# An antibody Fv against the charged face of SUMO

This site poses a problem of mixed chemistry. A cluster of aspartates and glutamates lies close to a pair of arginines, with exposed phenylalanines among them, so a binder has to offer opposite charges over a short distance while covering aromatic surface. The target was a small ubiquitin-related modifier (SUMO) from jawed vertebrates, and the binder was an antibody Fv. All structures and binding outcomes described here came from computation, and none was measured.

Target sequence: VSICLFQEGVKTENDHINLKVAGQDGSVVQFKIKRHTPLSKLMKAYCERQGLSIRQIRFRFDGQPINETDTPAQLEMEDEDTIDVFQQQTGAPGSFLC

Starting design: VH: QVQLQESGPGLVKPSETLSLTCTVSGGSINNPEDKWGWIRQPPGKGLEWIGSIYVSGRTNYNPSLKSRVTISVDTSKNQFSLKMNSMTAADTAVYYCARRSFYYSSGSSGGGDEAFYYWGQGTLVTVSS VL: QSALTQPPSVSGAPGQRVAISCTGSSANGRKIHYVHWYQQLPRTAPKLLIYGNSNRASGVPDRFSGSQSGTSASLVITGLQPEDEADYFCQSTDRRLRAQVFGTGTKVTVL

In silico complex, binder last:
């Protein structure tokens, strides 16, 4: 089942693409998004659904980071393309990795 | 400088399982966004990607090999490994391990993150009775 | 699945220009998005030359350049040198399969 990121109407099927968001645990969440909608909308919706903070999550498309203003059209995304998600490891409180 | 070194047997009998290990030095196999890959090259022929793994354990495999390939990672040893079942003479090749990192280009063109920047020296695996 | 076809060989005299094509089979209508190029000297591992269509890897001379248009990409070597005699491979990603695809390879001969 896909999560729709725009108001549903009879004309939405001509102007959208389906994107997959794949977690490192093998999970996949699907979204329908218009090609010119900022991907920040998808990223926020993903974090809300998963109960995650967007500050703890990095989104990559084809290995490249996704900026808040990027759109599927700007990144030349195609239907059924996959966005990878990586959780940032928090360092131990009061200590840092060398 | 990051260095990769393949290790494992150079001779495998038909139908047996190949097991290779890539040891990483001069850097750490702990960045969750890096991918670690295996590529092979039959003598005198071209390159064939076998598969890649993130440190999380998430993998991508060549569809033509997927049914008999397992790639794994061991962060405590700074290594990643390849197992390939049911070896045949057609699997005789030099096997390379390689590292792919995400890469910010200078902002001019982007899109370099699936390139393999670091390669091991390769190890020849012969499948023979 | 996508395939990347290269000419089996190209040749040129020292100082000349050679070009190597890398052509995808885009029967599904999908574009080749990013192409990377590798040089492989005899009995050595491949070495990255060009990434992301046109960016030179560190230490690669500017006589190597890359470009991409539609379903095709090209590696150009100008001022051909004897040490450029090697095999060259392109690589791209099949996004649908999330798989890496290498080209068929091109042997460059310096006459």
């Amino acid at each position: 089942v896909s999560i729709c990121l725009f108001q549903e109407g009879v004309k939405t099927e001509n102007d959208h693409i389906n994107l997959k968001v794949a977690g490192q645990d093998g999970s996949v969440v699907q979204f329908k998004i218009k090609r010119h909608t900022p991907l920040s909308k998808l990223m926020k919706a993903y974090c809300e659904r998963q109960g995650l903070s967007i500050r703890q999550i990095r989104f990559r498309f084809d290995g490249q980071p996704i900026n808040e203003t990027d759109t599927p059209a700007q990144l030349e995304m195609e239907d059924e393309d996959t966005i990878d998600v990586f959780q940032q490891q928090t360092g131990a409180p009061g200590s840092f990795l060398c | 400088q990051v260095q990769l070194q393949e290790s494992g047997p150079g001779l495998v009998k038909p139908s047996e399982t190949l097991s290779l290990t890539c040891t990483v030095s001069g850097g750490s196999i702990n960045n969750p966004e890096d991918k670690w890959g295996w590529i092979r090259q039959p003598p005198g022929k071209g390159l064939e990607w076998i598969g890649s793994i993130y440190v999380s354990g998430r993998t991508n495999y060549n569809p033509s090999l997927k049914s008999r390939v397992t790639i794994s990672v061991d962060t405590s040893k700074n290594q990643f490994s390849l197992k390939m079942n049911s070896m045949t003479a057609a699997d005789t090749a030099v096997y390379y391990c390689a590292r792919r990192s995400f890469y910010y280009s200078s902002g001019s063109s982007g899109g370099g993150d699936e390139a393999f920047y670091y390669w091991g020296q390769g190890t020849l695996v012969t499948v023979s009775s | 699945q996508s395939a990347l076809t290269q000419p089996p060989s190209v040749s040129g005299a020292p100082g000349q220009r050679v070009a190597i094509s890398c052509t995808g089979s885009s029967a599904n209508g999908r574009k080749i998005h990013y192409v990377h190029w590798y040089q492989q000297l005899p009995r050595t591992a491949p070495k990255l030359l060009i990434y992301g269509n046109s960016n030179r890897a560190s230490g690669v001379p500017d006589r190597f350049s890359g470009s991409q248009s539609g379903t095709s990409a090209s590696l150009v070597i100008t001022g051909l040198q004897p040490e450029d005699e090697a095999d060259y491979f392109c690589q791209s990603t099949d996004r649908r399969l999330r798989a890496q695809v290498f080209g068929t390879g091109t042997k460059v001969t310096v006459l």

Residues are numbered sequentially along each chain, not by an antibody numbering scheme.

In the starting model, heavy-chain Glu33 formed salt bridges with target Arg58 and Arg60 and, along with heavy-chain Tyr54, lay against target Phe86. Light-chain Arg30, Lys31, Arg95 and Arg98 faced the target's acidic residues: Asp62, Glu76, Glu78, Asp81 and Asp84.

## Around Gln24, Asp84 and Phe86

The first step, heavy-chain S56F in CDR-H2, left predicted binding about the same. The serine had touched target Gln24 and hydrogen-bonded to it. Phenylalanine kept the touch and reached target Phe86, but could not make the bond, so the gain and loss may have cancelled. Serine was retained.

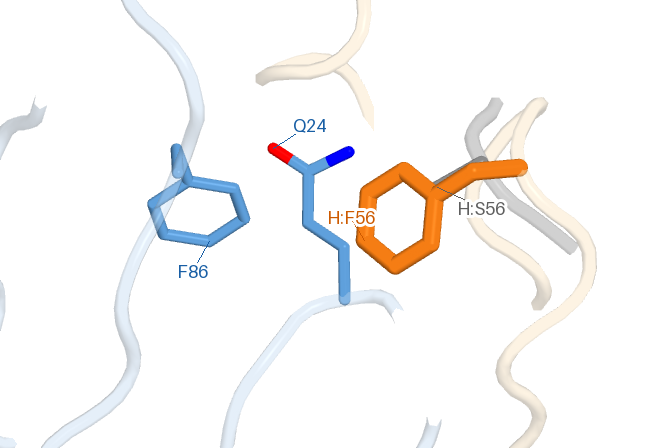
Heavy-chain S56F beside target Gln24 and Phe86, with the old side chain in gray, the new one in orange and target residues in blue. These views use one predicted model apiece and draw its polar contacts as dashes; the description keeps to bonds found in a majority of the models.

With light-chain R98Q in CDR-L3, predicted binding became stronger. Glutamine still rested on target Thr82 but gave up the arginine's salt bridge to target Asp84. The pose shifted, and light-chain Arg95 gained a bridge to target Glu78. Asp84 was paired with heavy-chain Arg58 in this model, so a positive charge at light-chain 98 may have been unnecessary. This became the best design so far.

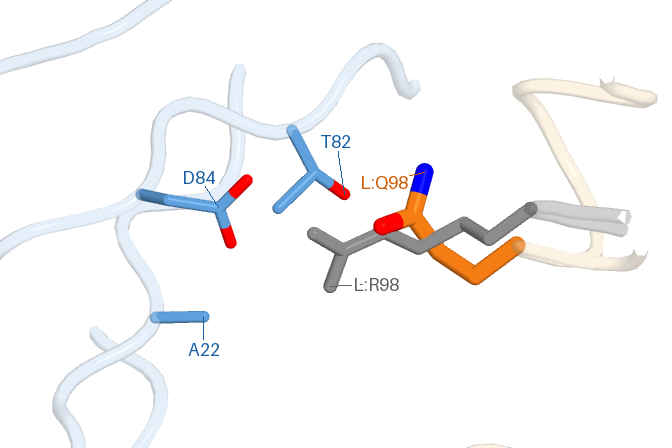
Light-chain R98Q with target Ala22, Thr82 and Asp84.

Combining heavy-chain Y54S and R58Y with light-chain H33I made no real difference to predicted binding. The pose, however, was a different one. Heavy-chain position 54 lost its hold on target Phe86, and position 58 left target Gln24 and Asp84 to lie against Asp62 and Gly63. Light-chain position 33, only marginally in contact before, had no consistent partner. The tie therefore said little about these residues in the earlier pose, and the substitutions were dropped.

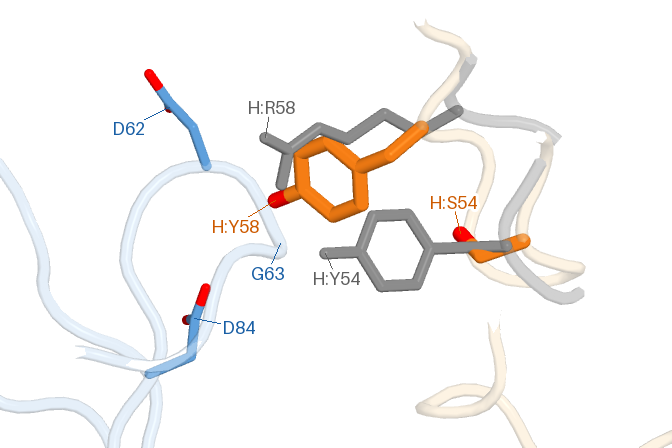
Heavy-chain R58Y and Y54S with target Asp62, Gly63 and Asp84, the old binder laid onto the new pose.

## The aromatic and acidic patches together

Predicted binding was far weaker after heavy-chain Y54H with light-chain R30N and R95I. No reliable pose emerged. The arginines had bridged to target Asp62, Glu78 and Asp81 between them, and the tyrosine had covered target Phe86. Removing so much positive charge opposite the acidic patch was a plausible cause, though the substitutions could not be separated.

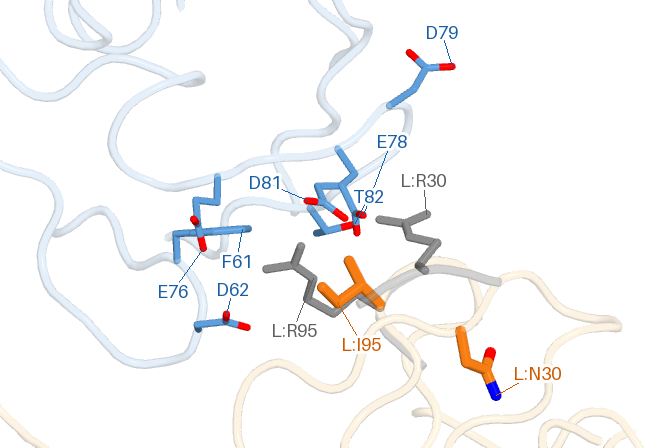
Light-chain R95I and R30N near target Asp62, Glu78 and Asp81, the variant laid onto the earlier design's pose.

Heavy-chain Y54W, R58K and D113W together also made predicted binding much weaker. The original residues had met target Phe86, Gln24 and Asp84, and Gly63, while the variant could not be placed with confidence. The bulky tryptophans may not have fitted, or lysine may have been a poor stand-in for arginine.

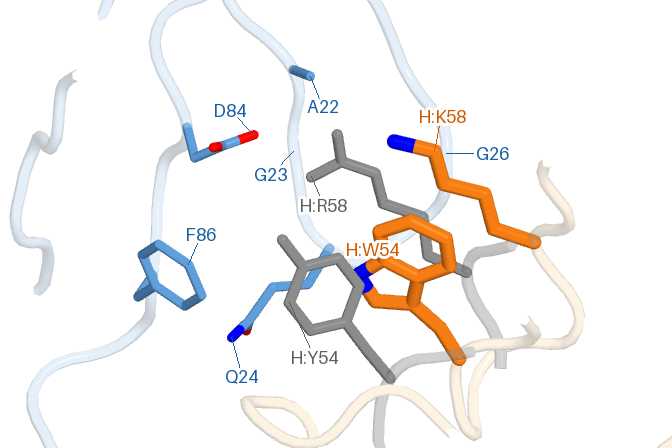
Heavy-chain R58K and Y54W near target Gln24, Asp84 and Phe86.

Heavy-chain A115L in CDR-H3 left predicted binding essentially unchanged. Alanine had made no lasting contact, whereas leucine reached Leu97 in the target's C-terminal tail. In a shifted pose, heavy-chain Phe102 and Tyr104 also engaged the tail, but heavy-chain Asp113 left target Gly63 and light-chain Arg95 lost target Glu78. The new contacts apparently only replaced the old, and alanine stayed.

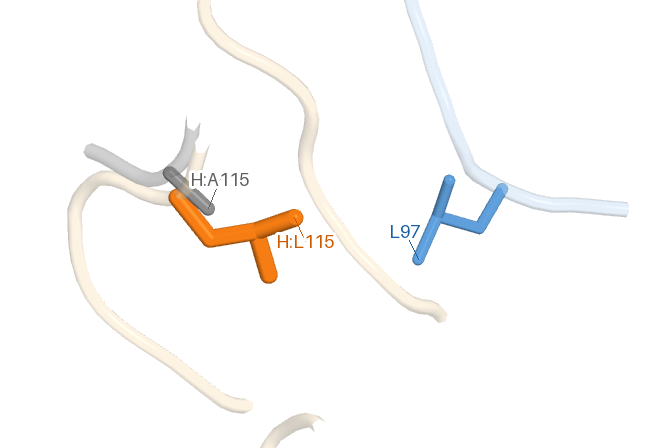
Heavy-chain A115L with target Leu97.

Next, heavy-chain R58N weakened predicted binding. Arginine had lain along target Gln24 and bridged to Asp84, while the shorter, neutral asparagine only grazed Gly23 and Gln24. Light-chain Arg95 also traded its bridge to target Glu78 for a hydrogen bond to the Glu76 backbone. In this pose, heavy-chain position 58 seemed to need reach and charge.

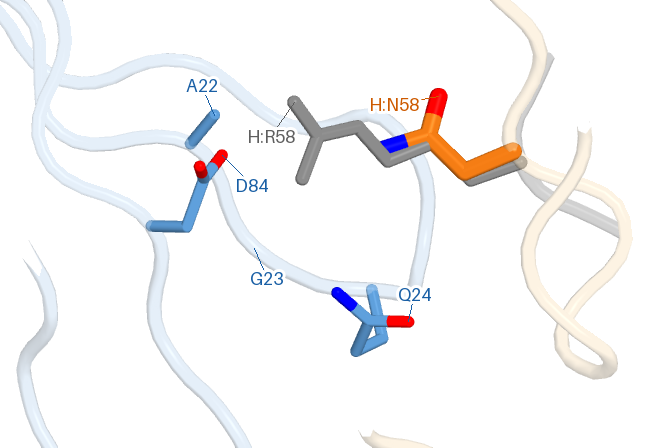
Heavy-chain R58N with target Gly23, Gln24 and Asp84.

## CDR-L3 at the acidic patch

Light-chain R95K gave far weaker predicted binding. Arginine had bridged to target Asp62, Glu78 and Asp81, and with lysine the model found no convincing pose. Charge alone was evidently not enough. A broad guanidinium group can share hydrogen bonds among several carboxylates in a way that lysine's compact amine may not have matched.

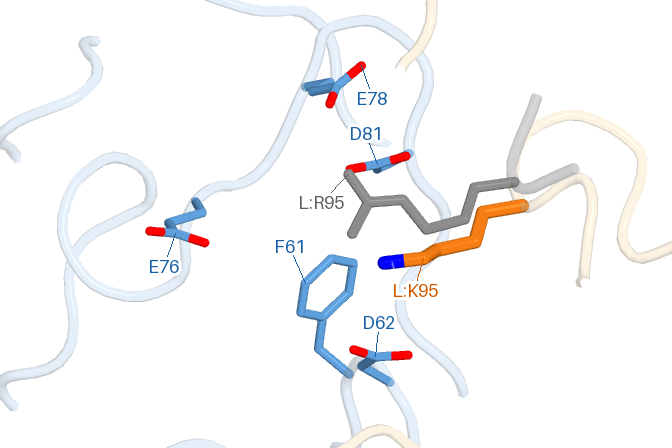
Light-chain R95K near target Asp62, Glu78 and Asp81.

Predicted binding was weaker with light-chain R95S. The salt bridges went, but serine settled against target Phe61, hydrogen-bonded to Asp81 and paired its backbone with that of Thr82. As the pose shifted, CDR-H3 gained hydrogen bonds to target Gln64 and heavy-chain Arg58 slipped off target Gln24. The small residue seemed to fit, but probably left the acidic patch short of a countercharge. Arginine was kept.

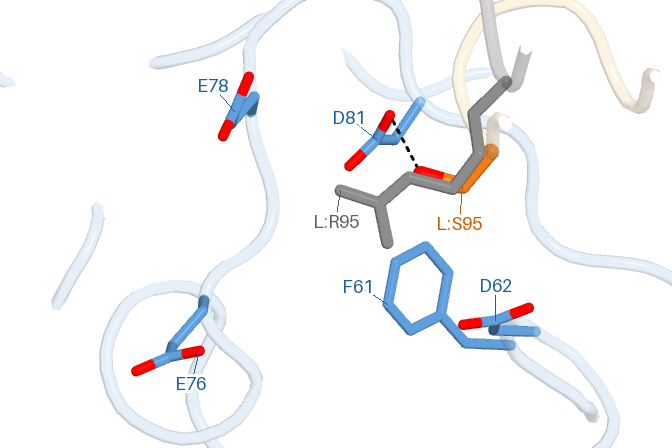
Light-chain R95S with target Phe61, Asp62 and Asp81.

A step joining heavy-chain S109Y and G111P with light-chain R95Y produced much weaker predicted binding. The pose was left unresolved. The CDR-H3 residues had only brushed the target around Asp62 and Gln64, so losing the arginine's salt bridges was the likelier cause, although proline could also have distorted the loop.

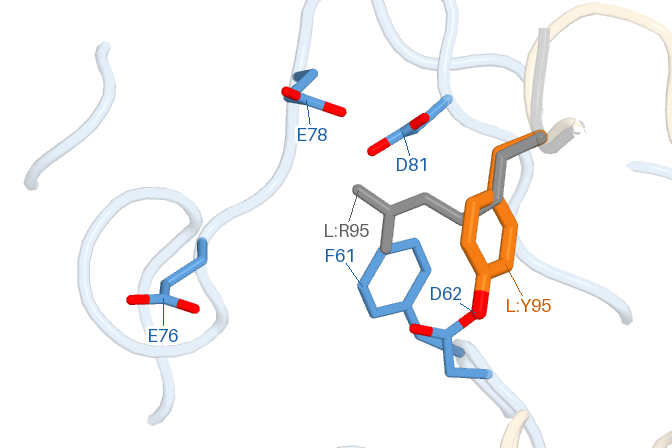
Light-chain R95Y near target Asp62, Glu78 and Asp81, the variant laid onto the earlier design's pose.

## CDR-H1 and CDR-H2 on the sheet

Heavy-chain P32I strengthened predicted binding. Proline had only skimmed target Gln24, Phe86 and Gln89, whereas isoleucine sat firmly against Phe86. A branched hydrocarbon suits an exposed aromatic ring, and covering more of it was the likely benefit. This variant, still carrying light-chain R98Q, became the best design so far.

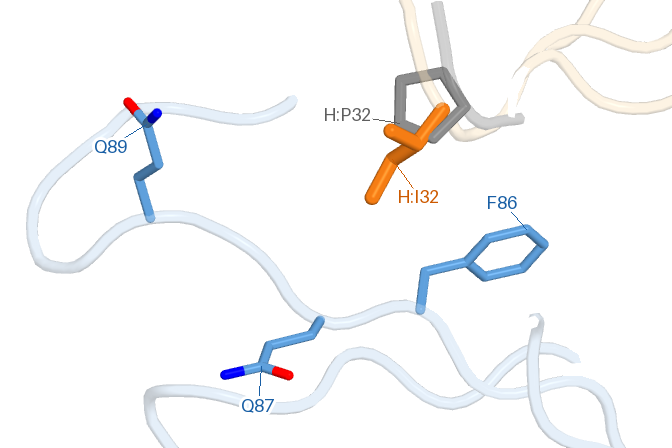
Heavy-chain P32I with target Phe86, Gln87 and Gln89.

Next door, heavy-chain E33D made predicted binding far weaker. Aspartate kept the salt bridges to target Arg58 and Arg60 but lost glutamate's contact with Phe86. The pose moved, separating heavy-chain Ile32 from target Phe86, heavy-chain Tyr54 from target Gln24, and heavy-chain Phe102 from target Gly63. Holding the same ion pairs with a side chain one methylene shorter probably pulled the surrounding loops out of place.

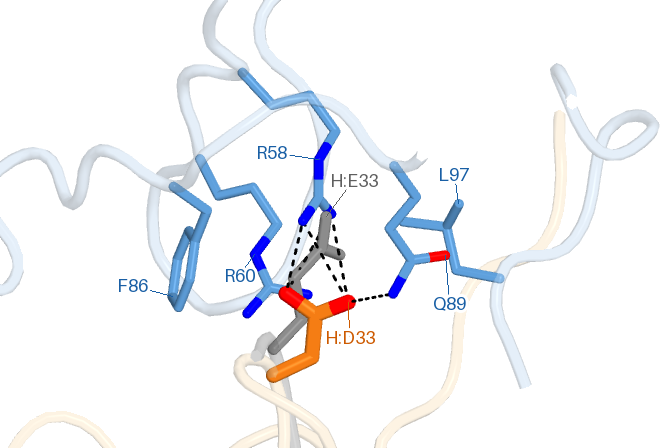
Heavy-chain E33D with target Arg58, Arg60 and Phe86.

Predicted binding also fell sharply with heavy-chain R58P. Proline still touched target Gln24 but could not bridge to Asp84, and heavy-chain Tyr54 lost its own contact with Gln24. A new hydrogen bond from light-chain Arg30 to the target Asp79 backbone did not compensate. As with asparagine, the missing charge was a likely cause, and proline may also have strained CDR-H2.

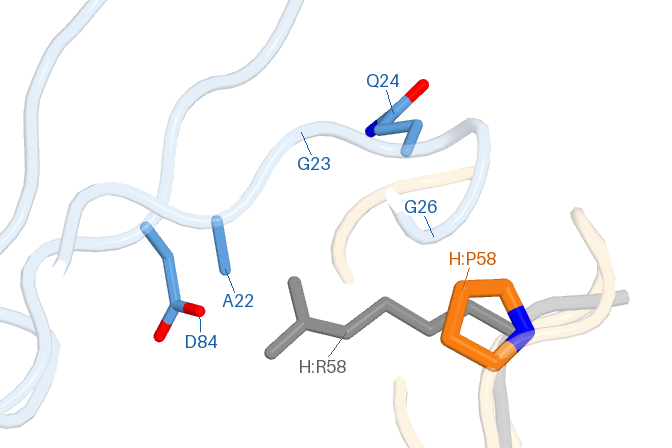
Heavy-chain R58P with target Ala22, Gln24 and Asp84.

## CDR-H3 and the neighbouring loops

Heavy-chain Y104D had little effect on predicted binding. Tyrosine had rested on target Arg60 and Pro65, while aspartate made no stable contact despite the nearby arginine. That packing apparently contributed little, and the substitution was not kept.

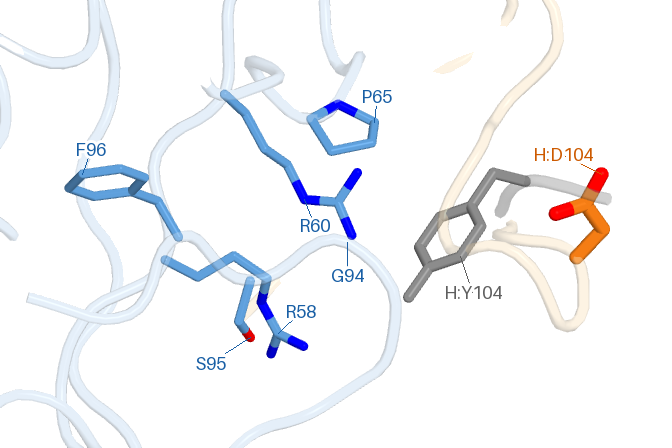
Heavy-chain Y104D near target Arg58, Arg60 and Pro65.

Heavy-chain Y103G with light-chain H33R and R95S gave stronger predicted binding. In CDR-L1, His33 had scarcely reached the target. In the shifted pose, Arg33 bridged to target Asp62 and Asp81, lay against Phe61 and hydrogen-bonded to the Glu76 backbone, all roles that light-chain Arg95 had just held. Light-chain Ser95 now nestled against target Phe61 and Asp81, hydrogen-bonded to Asp62 and paired backbones with Thr82. Heavy-chain position 103 had no steady contact either way, and heavy-chain Glu114 came close to the like charge of target Asp84.

Since R95S alone had weakened predicted binding in an earlier design, the likely reading was that Arg33 supplied the guanidinium while serine let CDR-L3 sit close to the strand. Neither H33R nor Y103G was tested alone, so the credit belonged to the set. All three were carried forward in the best design so far.

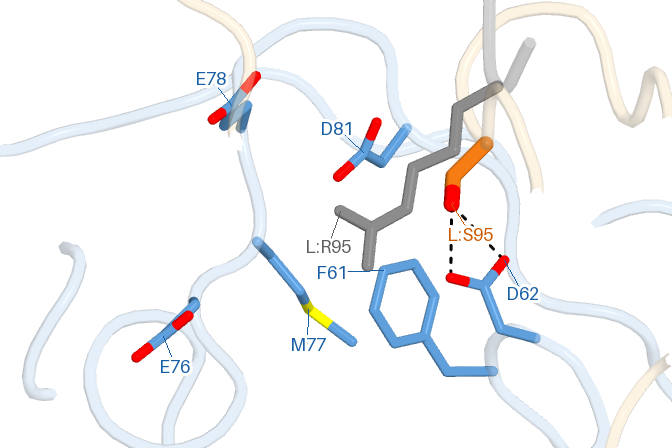
Light-chain R95S with target Phe61, Asp62, Glu76 and Asp81.

After heavy-chain F102V, predicted binding was about level. Valine kept the contact with target Arg60 but no longer reached Gly63. Heavy-chain Ile32 lost target Phe86, while light-chain Arg96 gained a backbone hydrogen bond to target Asp81. These changes may have offset each other, and phenylalanine stayed.

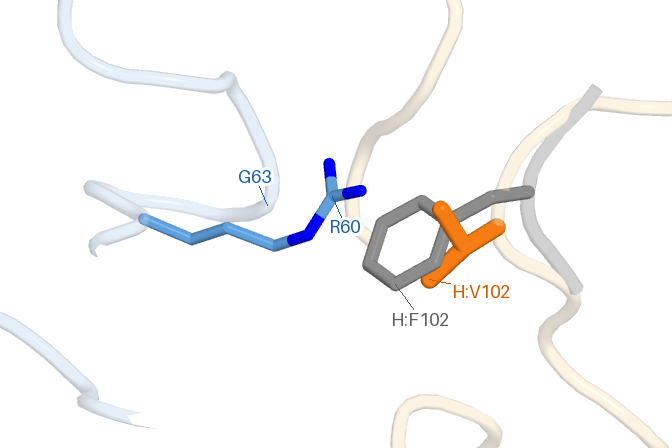
Heavy-chain F102V with target Arg60 and Gly63.

Heavy-chain I32M, G111D and G112K together led to weaker predicted binding. Methionine only grazed target Phe86, where isoleucine had sat firmly. The new charged residues merely brushed target Gln64, and the hydrogen bond from the Gly112 backbone to Gln64 disappeared. Light-chain Thr93 also left target Asp62. Looser packing or the loss of flexible glycines could each have been responsible.

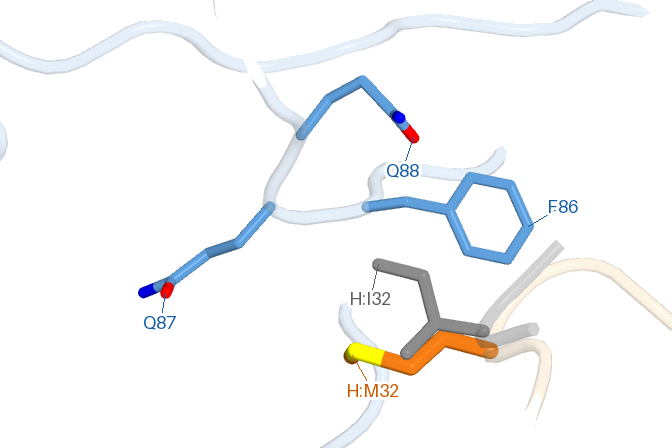
Heavy-chain I32M with target Phe86, Gln87 and Gln88.

Heavy-chain R58P, tried on this newer background, weakened predicted binding. Proline stayed on target Gln24 but lost arginine's salt bridge to Asp84 and its hydrogen bond to the Ala22 backbone. Heavy-chain Tyr54 left Gln24 and hydrogen-bonded to Asp84, and heavy-chain Ser56 bonded to the Gln24 backbone. These bonds may have softened the loss compared with the earlier proline step, but arginine was retained.

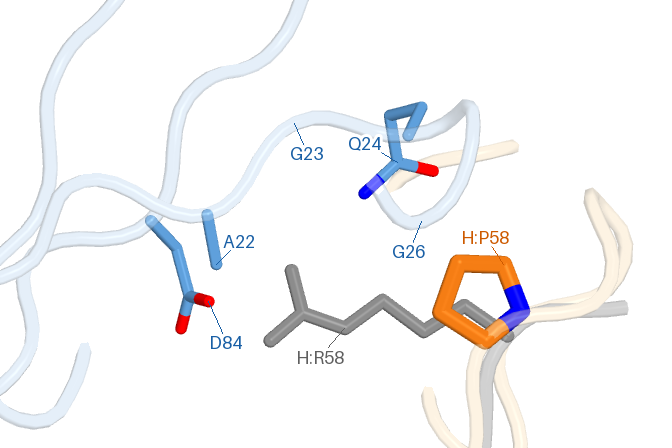
Heavy-chain R58P with target Ala22, Gln24 and Asp84.

## What the predictions favor at this site

The best design overall carried heavy-chain P32I and Y103G and light-chain H33R, R95S and R98Q. Its predicted binding was far stronger than that of the starting design, and its interface was modelled with moderate confidence.

Final design: VH: QVQLQESGPGLVKPSETLSLTCTVSGGSINNIEDKWGWIRQPPGKGLEWIGSIYVSGRTNYNPSLKSRVTISVDTSKNQFSLKMNSMTAADTAVYYCARRSFGYSSGSSGGGDEAFYYWGQGTLVTVSS VL: QSALTQPPSVSGAPGQRVAISCTGSSANGRKIRYVHWYQQLPRTAPKLLIYGNSNRASGVPDRFSGSQSGTSASLVITGLQPEDEADYFCQSTDSRLQAQVFGTGTKVTVL

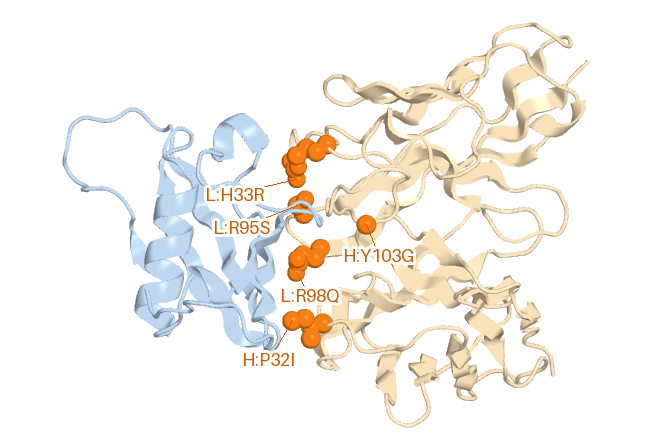
The final complex, with the target in pale blue, the binder in pale orange and side chains that differ from the start as orange spheres.

At target Asp62 and Asp81, the predictions favored an arginine, supplied from light-chain position 95 or, in the best design, from position 33 with a serine at 95. Light-chain Arg30 added pairing with target Glu78 and Asp81, though it was never varied alone. Target Asp84 was best met by heavy-chain Arg58, with a neutral glutamine at light-chain 98.

Around target Phe86, the models favored isoleucine at heavy-chain 32, next to a glutamate at 33 long enough to pair with target Arg58 and Arg60 while touching the ring. Heavy-chain Tyr54 completed that cover. Single substitutions at heavy-chain 56, 102, 104 and 115 made little predicted difference.

The predictions argued against shortening heavy-chain Glu33, putting asparagine or proline at heavy-chain 58, and removing the arginine that faces Asp62 and Asp81 without supplying another, even when lysine preserved the charge.